Interviewer: What is the target here? Its sequence is: MQFSTLPLLAALTASVASASQMQINYYSDVCSSYEGQVDVTWATNIYNGKDNCYNYHFGNYANIANCNTGDGCRCNFYNSDNCQNYSGYTASGTGNCIPVANARSFECWYGSN

Designer: A small secreted protein from Hypocreales, an order of fungi. The sequence may be only one domain of it.

Interviewer: And the binder that everything starts from is a 64-residue minibinder: MKLRKVIFIYPDGRQIVPHVLEDKLDPIYIDGTEPVKFSDDTAIVNGKTYTRYEEDGTIIIYLD

This is the structural model for those sequences.
């Protein structure tokens, strides 16, 4: 793969590598009726980094469907904007299905925490 | 199933980029408790009207 910043280099390369990437899937049912996803490219190794919170909600259930780090992926879901009022649910690694119907914000990070 | 890419861009440059089924655009919530309402030229986000930009099938909303 190559960088393609100008037309003179027509190449597919790993663009700017983020620290890591994860994918959150959203579902209408218990992680079985897919409705959409968010690709998380902003997460850091720092728990509760202030630029890590997004006031986004979708669907009724969610899991981390793809986690490209050795130490795992984590997302906390909150019932208020600005990552306030922790819902009691954290998505950890791949395969954990959590209810998000009442969530209003979330933050993600990498590591075992 | 057909996914629609949406980019919400904040003034500080941060982005969130959902991909949702085409018929599920309306249950998107961002920065509030009202679902985003998309029309041909606009998106209403929590009662405020934003211009709906479109590039190659991707919906782009510049939030303020």
């Amino acid at each position: 793969m190559q960088f393609s910043t100008l037309p003179l280099l027509a190449a597919l390369t790993a663009s700017v590598a983020s620290a890591s990437q994860m994918q959150i899937n959203y579902y209408s049912d218990v992680c079985s009726s897919y409705e959409g996803q968010v690709d998380v490219t902003w997460a850091t190794n720092i728990y509760n980094g202030k630029d890590n919170c997004y006031n986004y909600h979708f669907g009724n259930y969610a899991n981390i469907a793809n986690c490209n780090t050795g130490d795992g992926c984590r997302c906390n879901f909150y019932n208020s904007d600005n990552c306030q009022n922790y819902s009691g649910y954290t998505a950890s690694g791949t395969g954990n299905c959590i209810p998000v119907a009442n969530a209003r914000s979330f933050e993600c990070w990498y590591g075992s925490n | 199933m057909k996914l629609r890419k949406v980019i919400f861009i904040y003034p500080d440059g941060r982005q969130i980029v959902p991909h949702v089924l085409e018929d599920k655009l309306d249950p998107i919530y961002i920065d509030g408790t009202e679902p985003v309402k998309f029309s041909d030229d606009t998106a209403i986000v929590n009662g405020k009207t934003y211009t709906r930009y479109e590039e190659d099938g991707t919906i782009i909303i510049y939030l303020d």
What does the site look like, and how does this binder sit on it?

Designer: The target offers a strand, Glu35 to Asp39, beside loops rich in aromatic residues: Tyr34, Trp42, Tyr54, Tyr56 and Phe58. The strand residue Phe106 adds to that greasy surface, while Glu35 and Asp51 bring negative charge. The binder lays its second strand there. His19 and Leu21 form backbone-to-backbone hydrogen bonds with target Gln37 and Glu35, and Ile16 nestles among Val38, Trp42, Tyr54, Tyr56 and Phe106. In the binder's loop, Lys24 makes a salt bridge with target Glu35, and Tyr29 and Asp31 pair through their backbones with target His57 and Asn55.

Interviewer: How solid is all this?

Designer: The structures are predicted, and each outcome is a computed estimate drawn from the modelled interface; nothing has been measured in a laboratory.

Interviewer: The first variant pairs Pro18Phe with Val20Leu, both on the second strand. What happens?

Designer: The modelled interaction gets much weaker, so neither swap is kept. In the starting design, Pro18 rests on target Tyr56 and Val20 on target Phe58. With both changed, the prediction no longer settles on a reliable placement, so there are no new contacts to compare. Both new side chains are nonpolar but larger, so crowding is a possible reason. The pair doesn't say which swap matters.

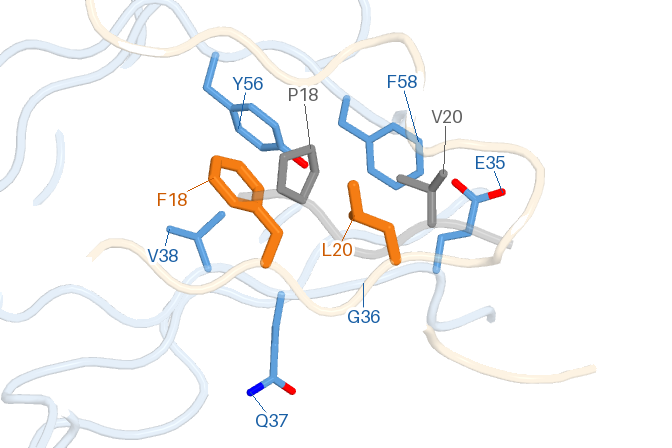
Pro18Phe and Val20Leu near target residues Val38, Tyr56 and Phe58, with the old side chains in gray, the new ones in orange and the target's in blue. Each close-up shows one of several predicted models, with close polar atoms joined by dashes; the discussion ignores those that don't recur across predictions.

Interviewer: Next, Arg14Tyr with Ile16Leu, again on the second strand.

Designer: Weaker, in the model, and the best design so far is still the starting one. Arg14 had lain against target Asp51 and Tyr54, its side chain hydrogen-bonded to the backbone of Cys53. Tyr14 instead touches target Trp42, Asn45 and Tyr54, without that bond. Leu16 keeps target Tyr54, Tyr56 and Phe106 but loses Val38 and Trp42. Binder Lys24 also lets go of target Phe58. Losing a positive charge near Asp51 may contribute, though the two swaps can't be separated.

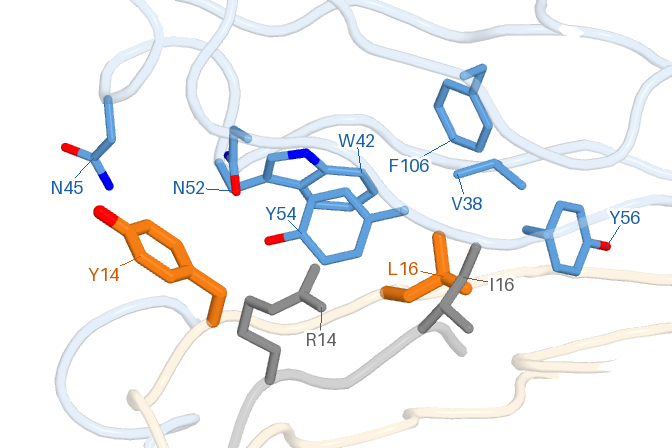
Arg14Tyr and Ile16Leu beside target residues Val38, Trp42, Tyr54, Tyr56 and Phe106.

Interviewer: Now Ile16Tyr, in the middle of the strand, together with Tyr29Glu in the loop.

Designer: This makes the modelled interaction much weaker, and both swaps are dropped. Ile16 is the residue with the most target neighbours, five of them, while Tyr29 contacts target His57 partly through its backbone. The variant's placement is too uncertain to read contacts from. A bulkier, partly polar tyrosine may suit Ile16's nonpolar surroundings poorly, but the glutamate arrives at the same time and can't be ruled out.

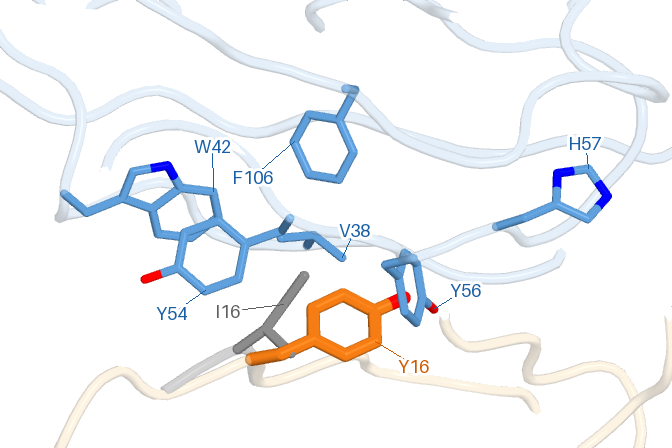
Ile16Tyr, laid onto the earlier design's pose, among target residues Val38, Trp42, Tyr54, Tyr56 and Phe106.

Interviewer: Arg14Leu and Gln15Ser are neighbours on the strand. How do they fare?

Designer: The modelled interaction weakens, and the starting design remains the best. Leu14 only grazes target Tyr54, giving up the contact with Asp51 and the hydrogen bond to Cys53's backbone. Position 15 changes little: glutamine and serine alike just brush target Trp42 and Tyr54. Binder Ile30 gains target Tyr56, while Thr33 loses target Arg104. Leucine can't replace arginine's charge or hydrogen bonding, which may be why the variant suffers.

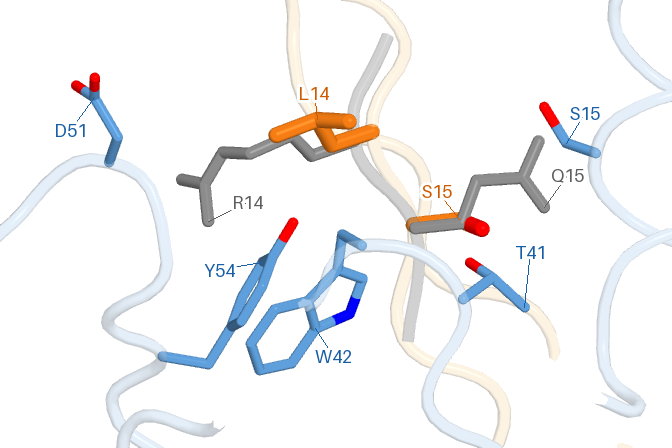
Arg14Leu and Gln15Ser near target residues Trp42, Asp51 and Tyr54, with the old binder laid onto the new pose.

Interviewer: What about Tyr10Phe on the first strand, with Gly32Tyr in the loop?

Designer: Again the model gives a weaker interaction, and neither swap goes forward. Phe10 still packs against target Tyr54, as Tyr10 did. Tyr32 takes up a contact with target Arg104 that Gly32 had hardly made, but binder Thr33 loses its own contact there. Arg14 gains a hydrogen bond to the backbone of target Asp51. Meanwhile binder Asp31 now sits close to target Asp81, and repulsion between those two negative charges may be part of the cost.

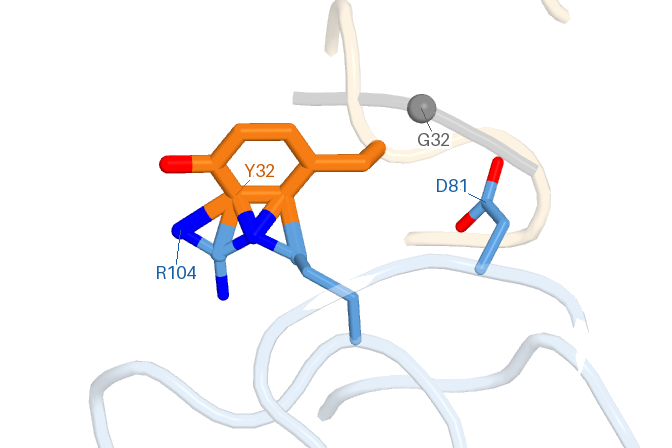
Gly32Tyr near target residues Asp81 and Arg104.

Interviewer: Two glutamates next: Gln15Glu and Pro18Glu.

Designer: Much weaker, as modelled, so both are discarded. Before the change, Gln15 barely meets target Trp42 and Tyr54, while Pro18 packs against target Tyr56. Afterwards the prediction gives no dependable arrangement. Placing a charge where Pro18 met an aromatic ring could be unfavourable, but this variant alone doesn't isolate that effect from Gln15Glu.

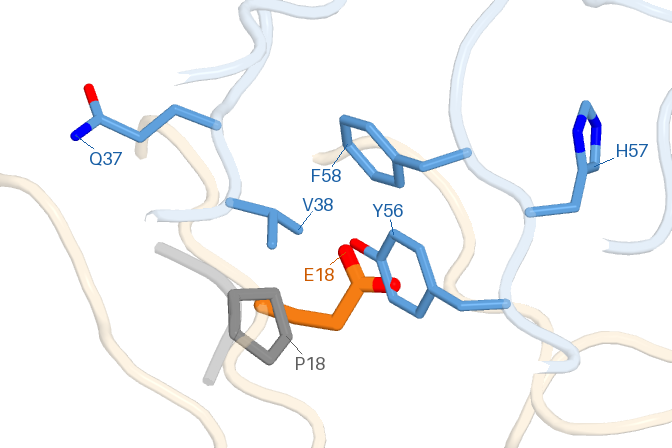
Pro18Glu, laid onto the earlier design's pose, near target residues Val38, Tyr56 and Phe58.

Interviewer: Then Leu3Phe on the first strand, and Tyr29Phe in the loop. Both keep a nonpolar or aromatic character.

Designer: Even so, the modelled interaction gets much weaker, and the starting residues stay. Leu3 had packed against target Tyr34, and Tyr29 against target His57, with a backbone pairing as well. The variant has no trustworthy pose, so the fate of those contacts is unknown. Nothing in the earlier contacts explains so large a drop.

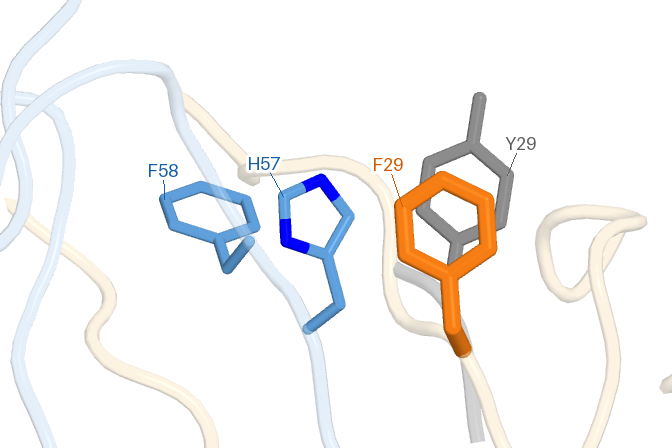
Tyr29Phe, laid onto the earlier design's pose, near target residues His57 and Phe58.

Interviewer: Leu21Asp on the second strand, with Lys24Arg in the loop?

Designer: The result is a much weaker modelled interaction, and the best design so far is unchanged. Leu21 pairs with target Glu35 through the backbone and also packs against it. Lys24 meets the same glutamate with a salt bridge and touches target Phe58. Once both are swapped, the placement becomes unreliable. Arg24 keeps the positive charge, whereas Asp21 brings a negative one towards Glu35, so repulsion there is a reasonable suspicion.

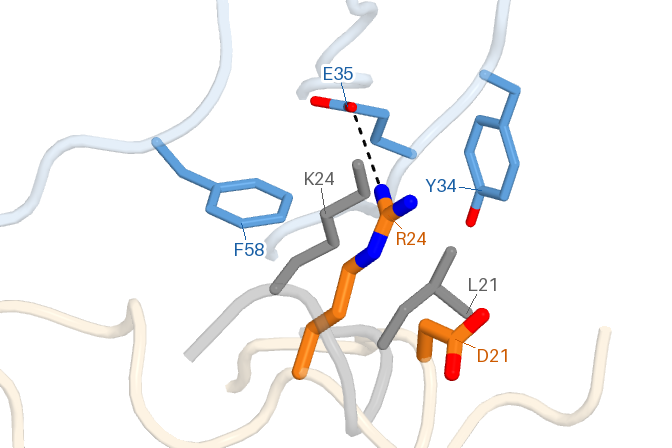
Leu21Asp and Lys24Arg around target residues Tyr34, Glu35 and Phe58.

Interviewer: Pro18Phe returns, this time with Leu21Met.

Designer: The modelled interaction is much weaker once more, and both swaps are set aside. Pro18's contact with target Tyr56 and Leu21's contacts with target Glu35 can't be followed into the variant, because its pose isn't reliable. Phe18 has now appeared in two such variants with different partners. That makes its bulk a stronger suspect, without proving the point.

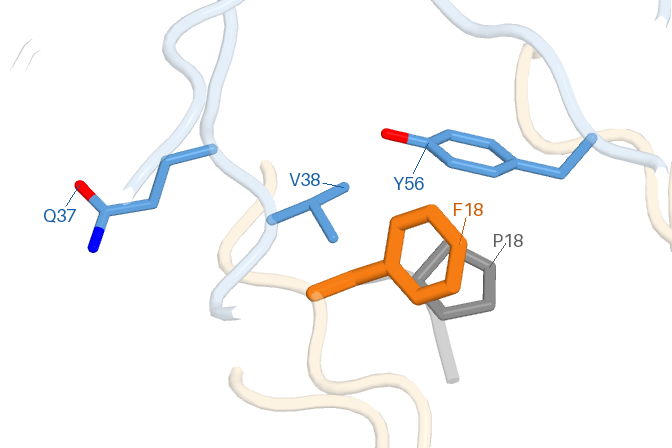
Pro18Phe near target residues Gln37, Val38 and Tyr56.

Interviewer: Two loop swaps now: Tyr29Ser and Asp31Glu.

Designer: The modelled interaction gets stronger, so Ser29 and Glu31 are both carried forward. Ser29 keeps the backbone pairing and the packing with target His57, despite being much smaller. Glu31 keeps Asp31's hydrogen bonds with target Asn55 and adds packing against it, perhaps because glutamate is longer. Binder Pro27 also gains a contact with target Phe58. The gain belongs to the pair, as neither swap is tested alone.

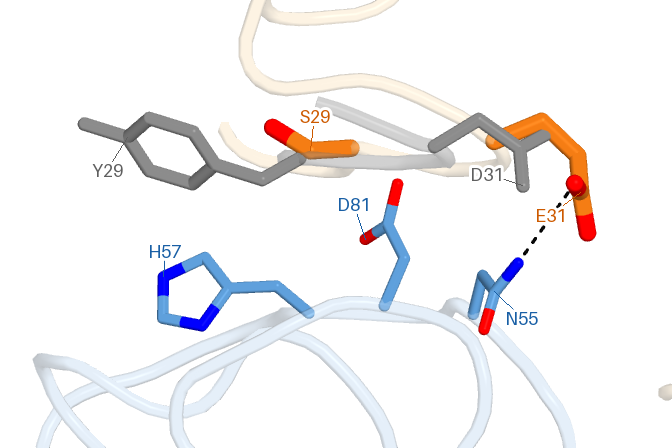
Tyr29Ser and Asp31Glu near target residues Asn55 and His57.

Interviewer: On that new background, Asp12Tyr in the first loop and His19Leu on the second strand.

Designer: Much weaker in the model; Asp12 and His19 stay. Asp12 lies near target Asp51, a pairing of like charges, so removing it might look helpful. His19 pairs with target Gln37 through the backbone and packs against it. The variant loses any confident placement, and the old contacts don't reveal which swap is responsible.

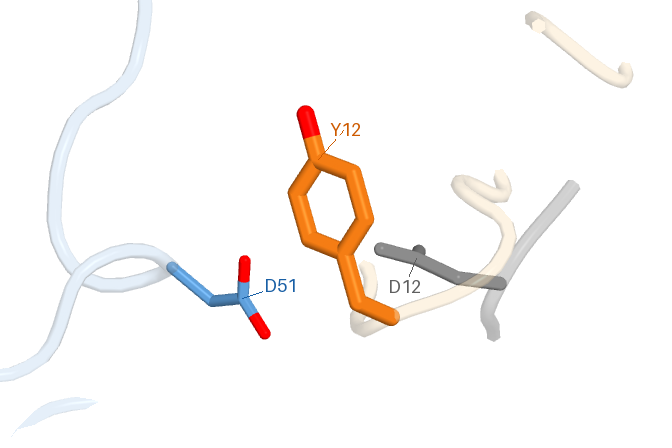
Asp12Tyr, laid onto the earlier design's pose, near target residue Asp51.

Interviewer: Pro18Val comes with Ser29Arg. So position 18 gets a smaller nonpolar side chain than phenylalanine, and position 29 a charged one.

Designer: The interaction is predicted to be stronger, and Val18 and Arg29 both join the best design so far. Val18 keeps Pro18's contact with target Tyr56 and adds Val38, a match of nonpolar surfaces that may help. Arg29 holds the same backbone pairing and packing with target His57 as Ser29. Elsewhere, binder Val17 now packs against target Asp39, and Leu21 against target Tyr34. How much each swap contributes remains open.

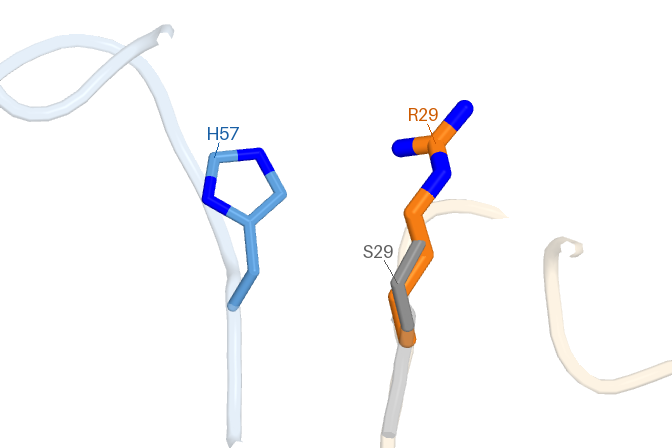
Ser29Arg near target residue His57.

Interviewer: Two large aromatics follow: Ile7Trp on the first strand and Val17Phe on the second.

Designer: They leave the modelled interaction weaker, and neither is kept. Trp7 packs against target Leu9 and Thr13, where Ile7 had only brushed target Leu12. Phe17 keeps Val17's backbone bond and packing with target Asp39. Binder Asp12 even moves out of the neighbourhood of target Asp51, relieving a like-charge approach. On contacts alone this looks no worse, so they don't explain the result.

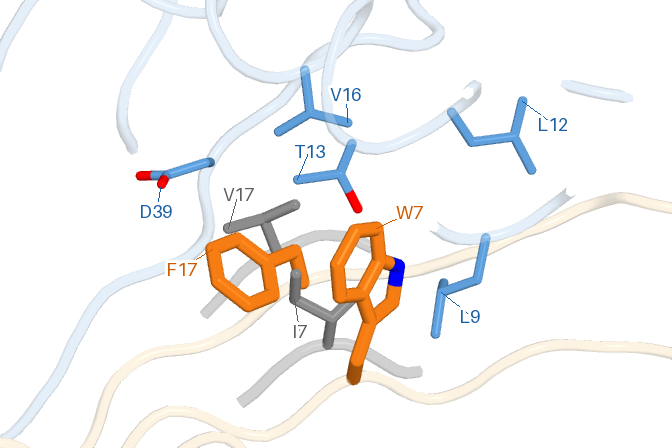
Ile7Trp and Val17Phe near target residues Leu9, Leu12, Thr13 and Asp39.

Interviewer: Back to the loop, with Pro27Lys and Arg29Glu.

Designer: Here the modelled interaction gets stronger, and Lys27 and Glu29 are carried forward. Lys27 still packs against target Phe58, as Pro27 did. Glu29 preserves the backbone pairing and packing with target His57. Binder Ile28 gains target Tyr56, while Leu21 gives up target Tyr34. The extra nonpolar contact may help, though the changes are small. Glu29 also shows that its earlier failure alongside Tyr16 doesn't rule out glutamate here.

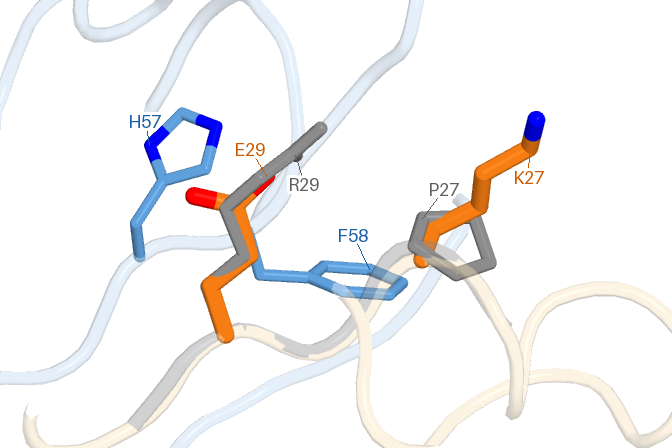
Pro27Lys and Arg29Glu near target residues His57 and Phe58.

Interviewer: Lys24Phe and Glu29Gln both remove a charge. What does that do?

Designer: The modelled interaction stays about the same, so the best design so far keeps Lys24 and Glu29. Phe24 still packs against target Glu35 and Phe58 but can't make the salt bridge. Binder Lys27 makes one with Glu35 instead, which may compensate. Leu21 regains target Tyr34, and Gln29 keeps every listed contact with target His57.

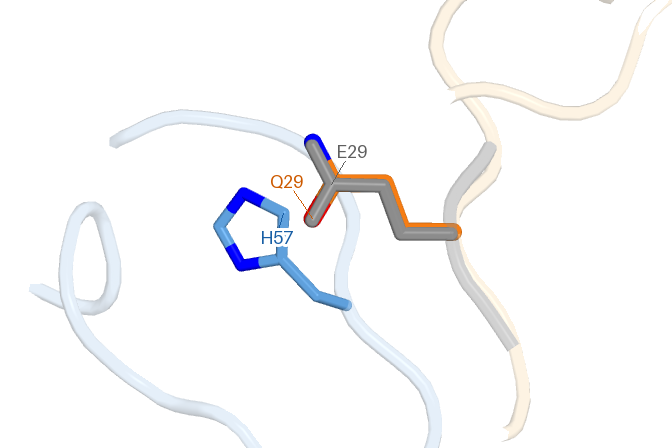
Glu29Gln near target residue His57.

Interviewer: Leu3Ala with Leu21Met: one side chain shrinks and the other becomes more flexible.

Designer: There is little change in the modelled interaction, and neither swap is adopted. Ala3 scarcely reaches target Tyr34, but Met21 now packs against it while keeping Leu21's contacts with target Glu35. Binder Val18 loses target Val38. One nonpolar contact with Tyr34 may be standing in for another.

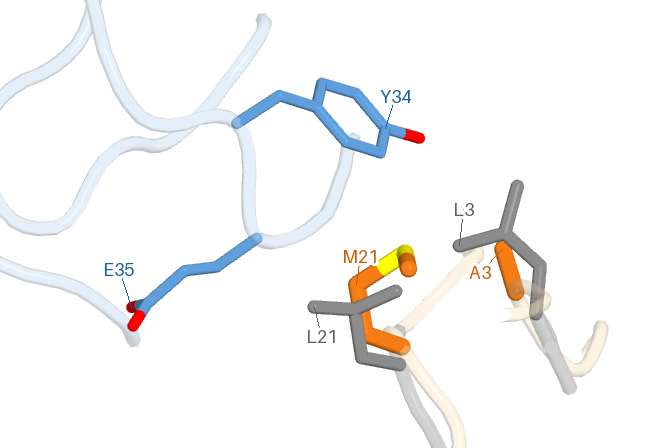
Leu3Ala and Leu21Met near target residues Tyr34 and Glu35.

Interviewer: Leu21Met again, now with Lys24Arg?

Designer: Level with the best design so far, by the model's estimate, so Leu21 and Lys24 remain. Met21 keeps the backbone pairing and packing with target Glu35. Arg24 keeps both the salt bridge to Glu35 and the contact with target Phe58. Similar size and unchanged charge probably account for the even result.

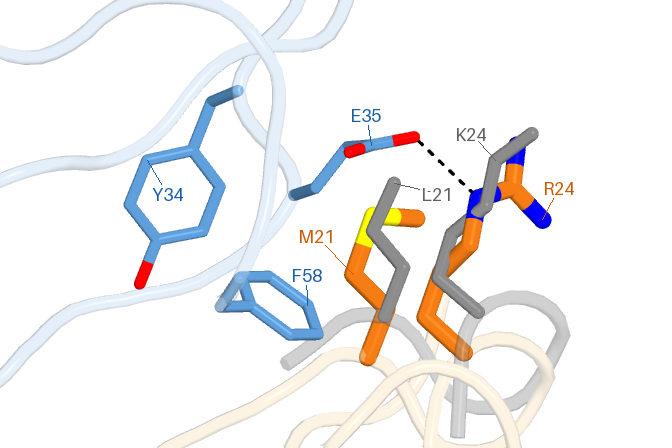
Leu21Met and Lys24Arg near target residues Tyr34, Glu35 and Phe58.

Interviewer: Arg14Lys and Gln15Glu, side by side on the strand?

Designer: The modelled interaction neither strengthens nor weakens noticeably, and the swaps aren't kept. Lys14 retains the hydrogen bond to the backbone of target Cys53 and the packing on Tyr54, losing only Asp51. In the best design so far, Gln15's backbone hydrogen-bonds to target Tyr54; Glu15 merely brushes that residue. Lysine's positive charge may preserve most of what arginine offers.

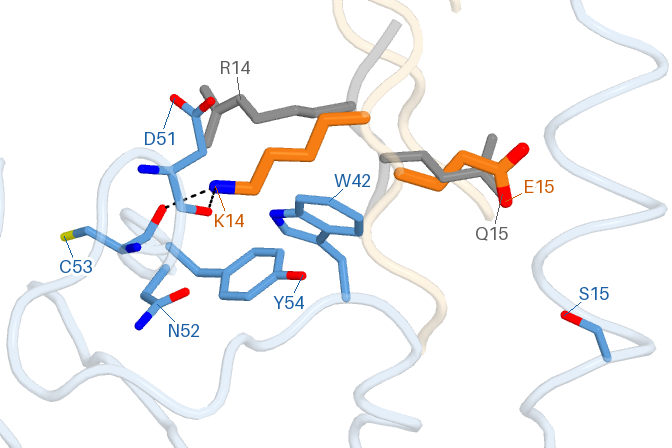
Arg14Lys and Gln15Glu near target residues Asp51, Cys53 and Tyr54.

Interviewer: And Glu31Gln with Gly32Ala, in the loop?

Designer: The modelled interaction gets much weaker, so Glu31 and Gly32 stay. Gln31 still packs against target Asn55 but loses both the backbone pairing and the other hydrogen bond to it. Ala32 gains a backbone hydrogen bond to target Arg104, and binder Arg14 gains one to the backbone of Asp51, while Gln15 loses its bond to Tyr54. The losses at Asn55 may outweigh those gains, but the swaps aren't separated.

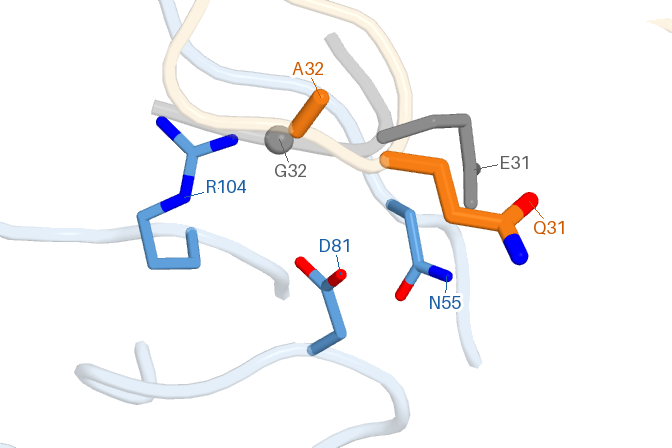
Glu31Gln and Gly32Ala near target residues Asn55 and Arg104.

Interviewer: Which design ends up on top, and how far has it come?

Designer: The one carrying Pro18Val, Pro27Lys, Tyr29Glu and Asp31Glu. Its modelled interaction is far stronger than the starting design's, and its predicted interface is confident. Its sequence is: MKLRKVIFIYPDGRQIVVHVLEDKLDKIEIEGTEPVKFSDDTAIVNGKTYTRYEEDGTIIIYLD

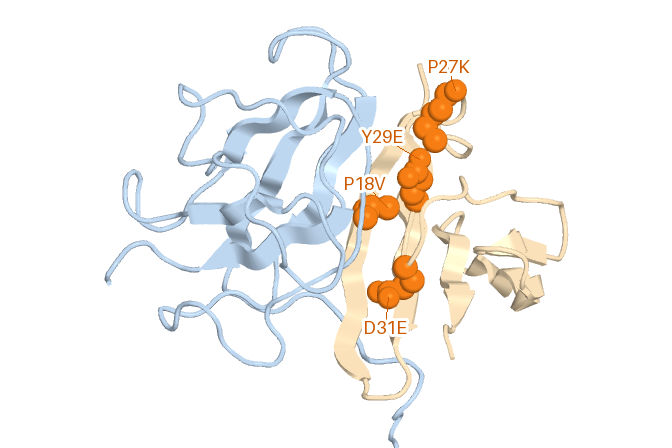
The whole final complex, with the target in pale blue, the binder in pale orange and the side chains that differ from the start as orange spheres.

Interviewer: So what does this target want from a binder?

Designer: The predictions favor a strand laid along target Glu35 to Asp39, with binder positions 17, 19 and 21 pairing through their backbones. Position 21 accepts leucine or methionine. Aspartate there is the likelier culprit in its failed pair, since Lys24Arg is harmless in another.

Position 16 looks best as isoleucine, amid target Val38, Trp42, Tyr54, Tyr56 and Phe106; leucine and tyrosine both appear only in weaker pairs. Position 18 favors a compact nonpolar residue, with valine in a stronger pair. Phenylalanine and glutamate there are best avoided, though every test included a second swap.

Position 14 wants a positive, hydrogen-bonding side chain near target Asp51 and Cys53: arginine or lysine, rather than leucine or tyrosine. Near target Glu35, a positive charge at 24 seems useful, and Lys27 may cover for its absence.

In the loop, position 29 tolerates serine, arginine, glutamate or glutamine when the backbone pairing with target His57 persists; its failures each came with another swap. Position 31 favors glutamate against target Asn55, and Gly32 is safest left alone, since tyrosine and alanine there both came in weaker pairs. Above all, the predictions favor keeping the backbone pairings and avoiding bulk or negative charge where the binder's strand meets the target's nonpolar and acidic residues.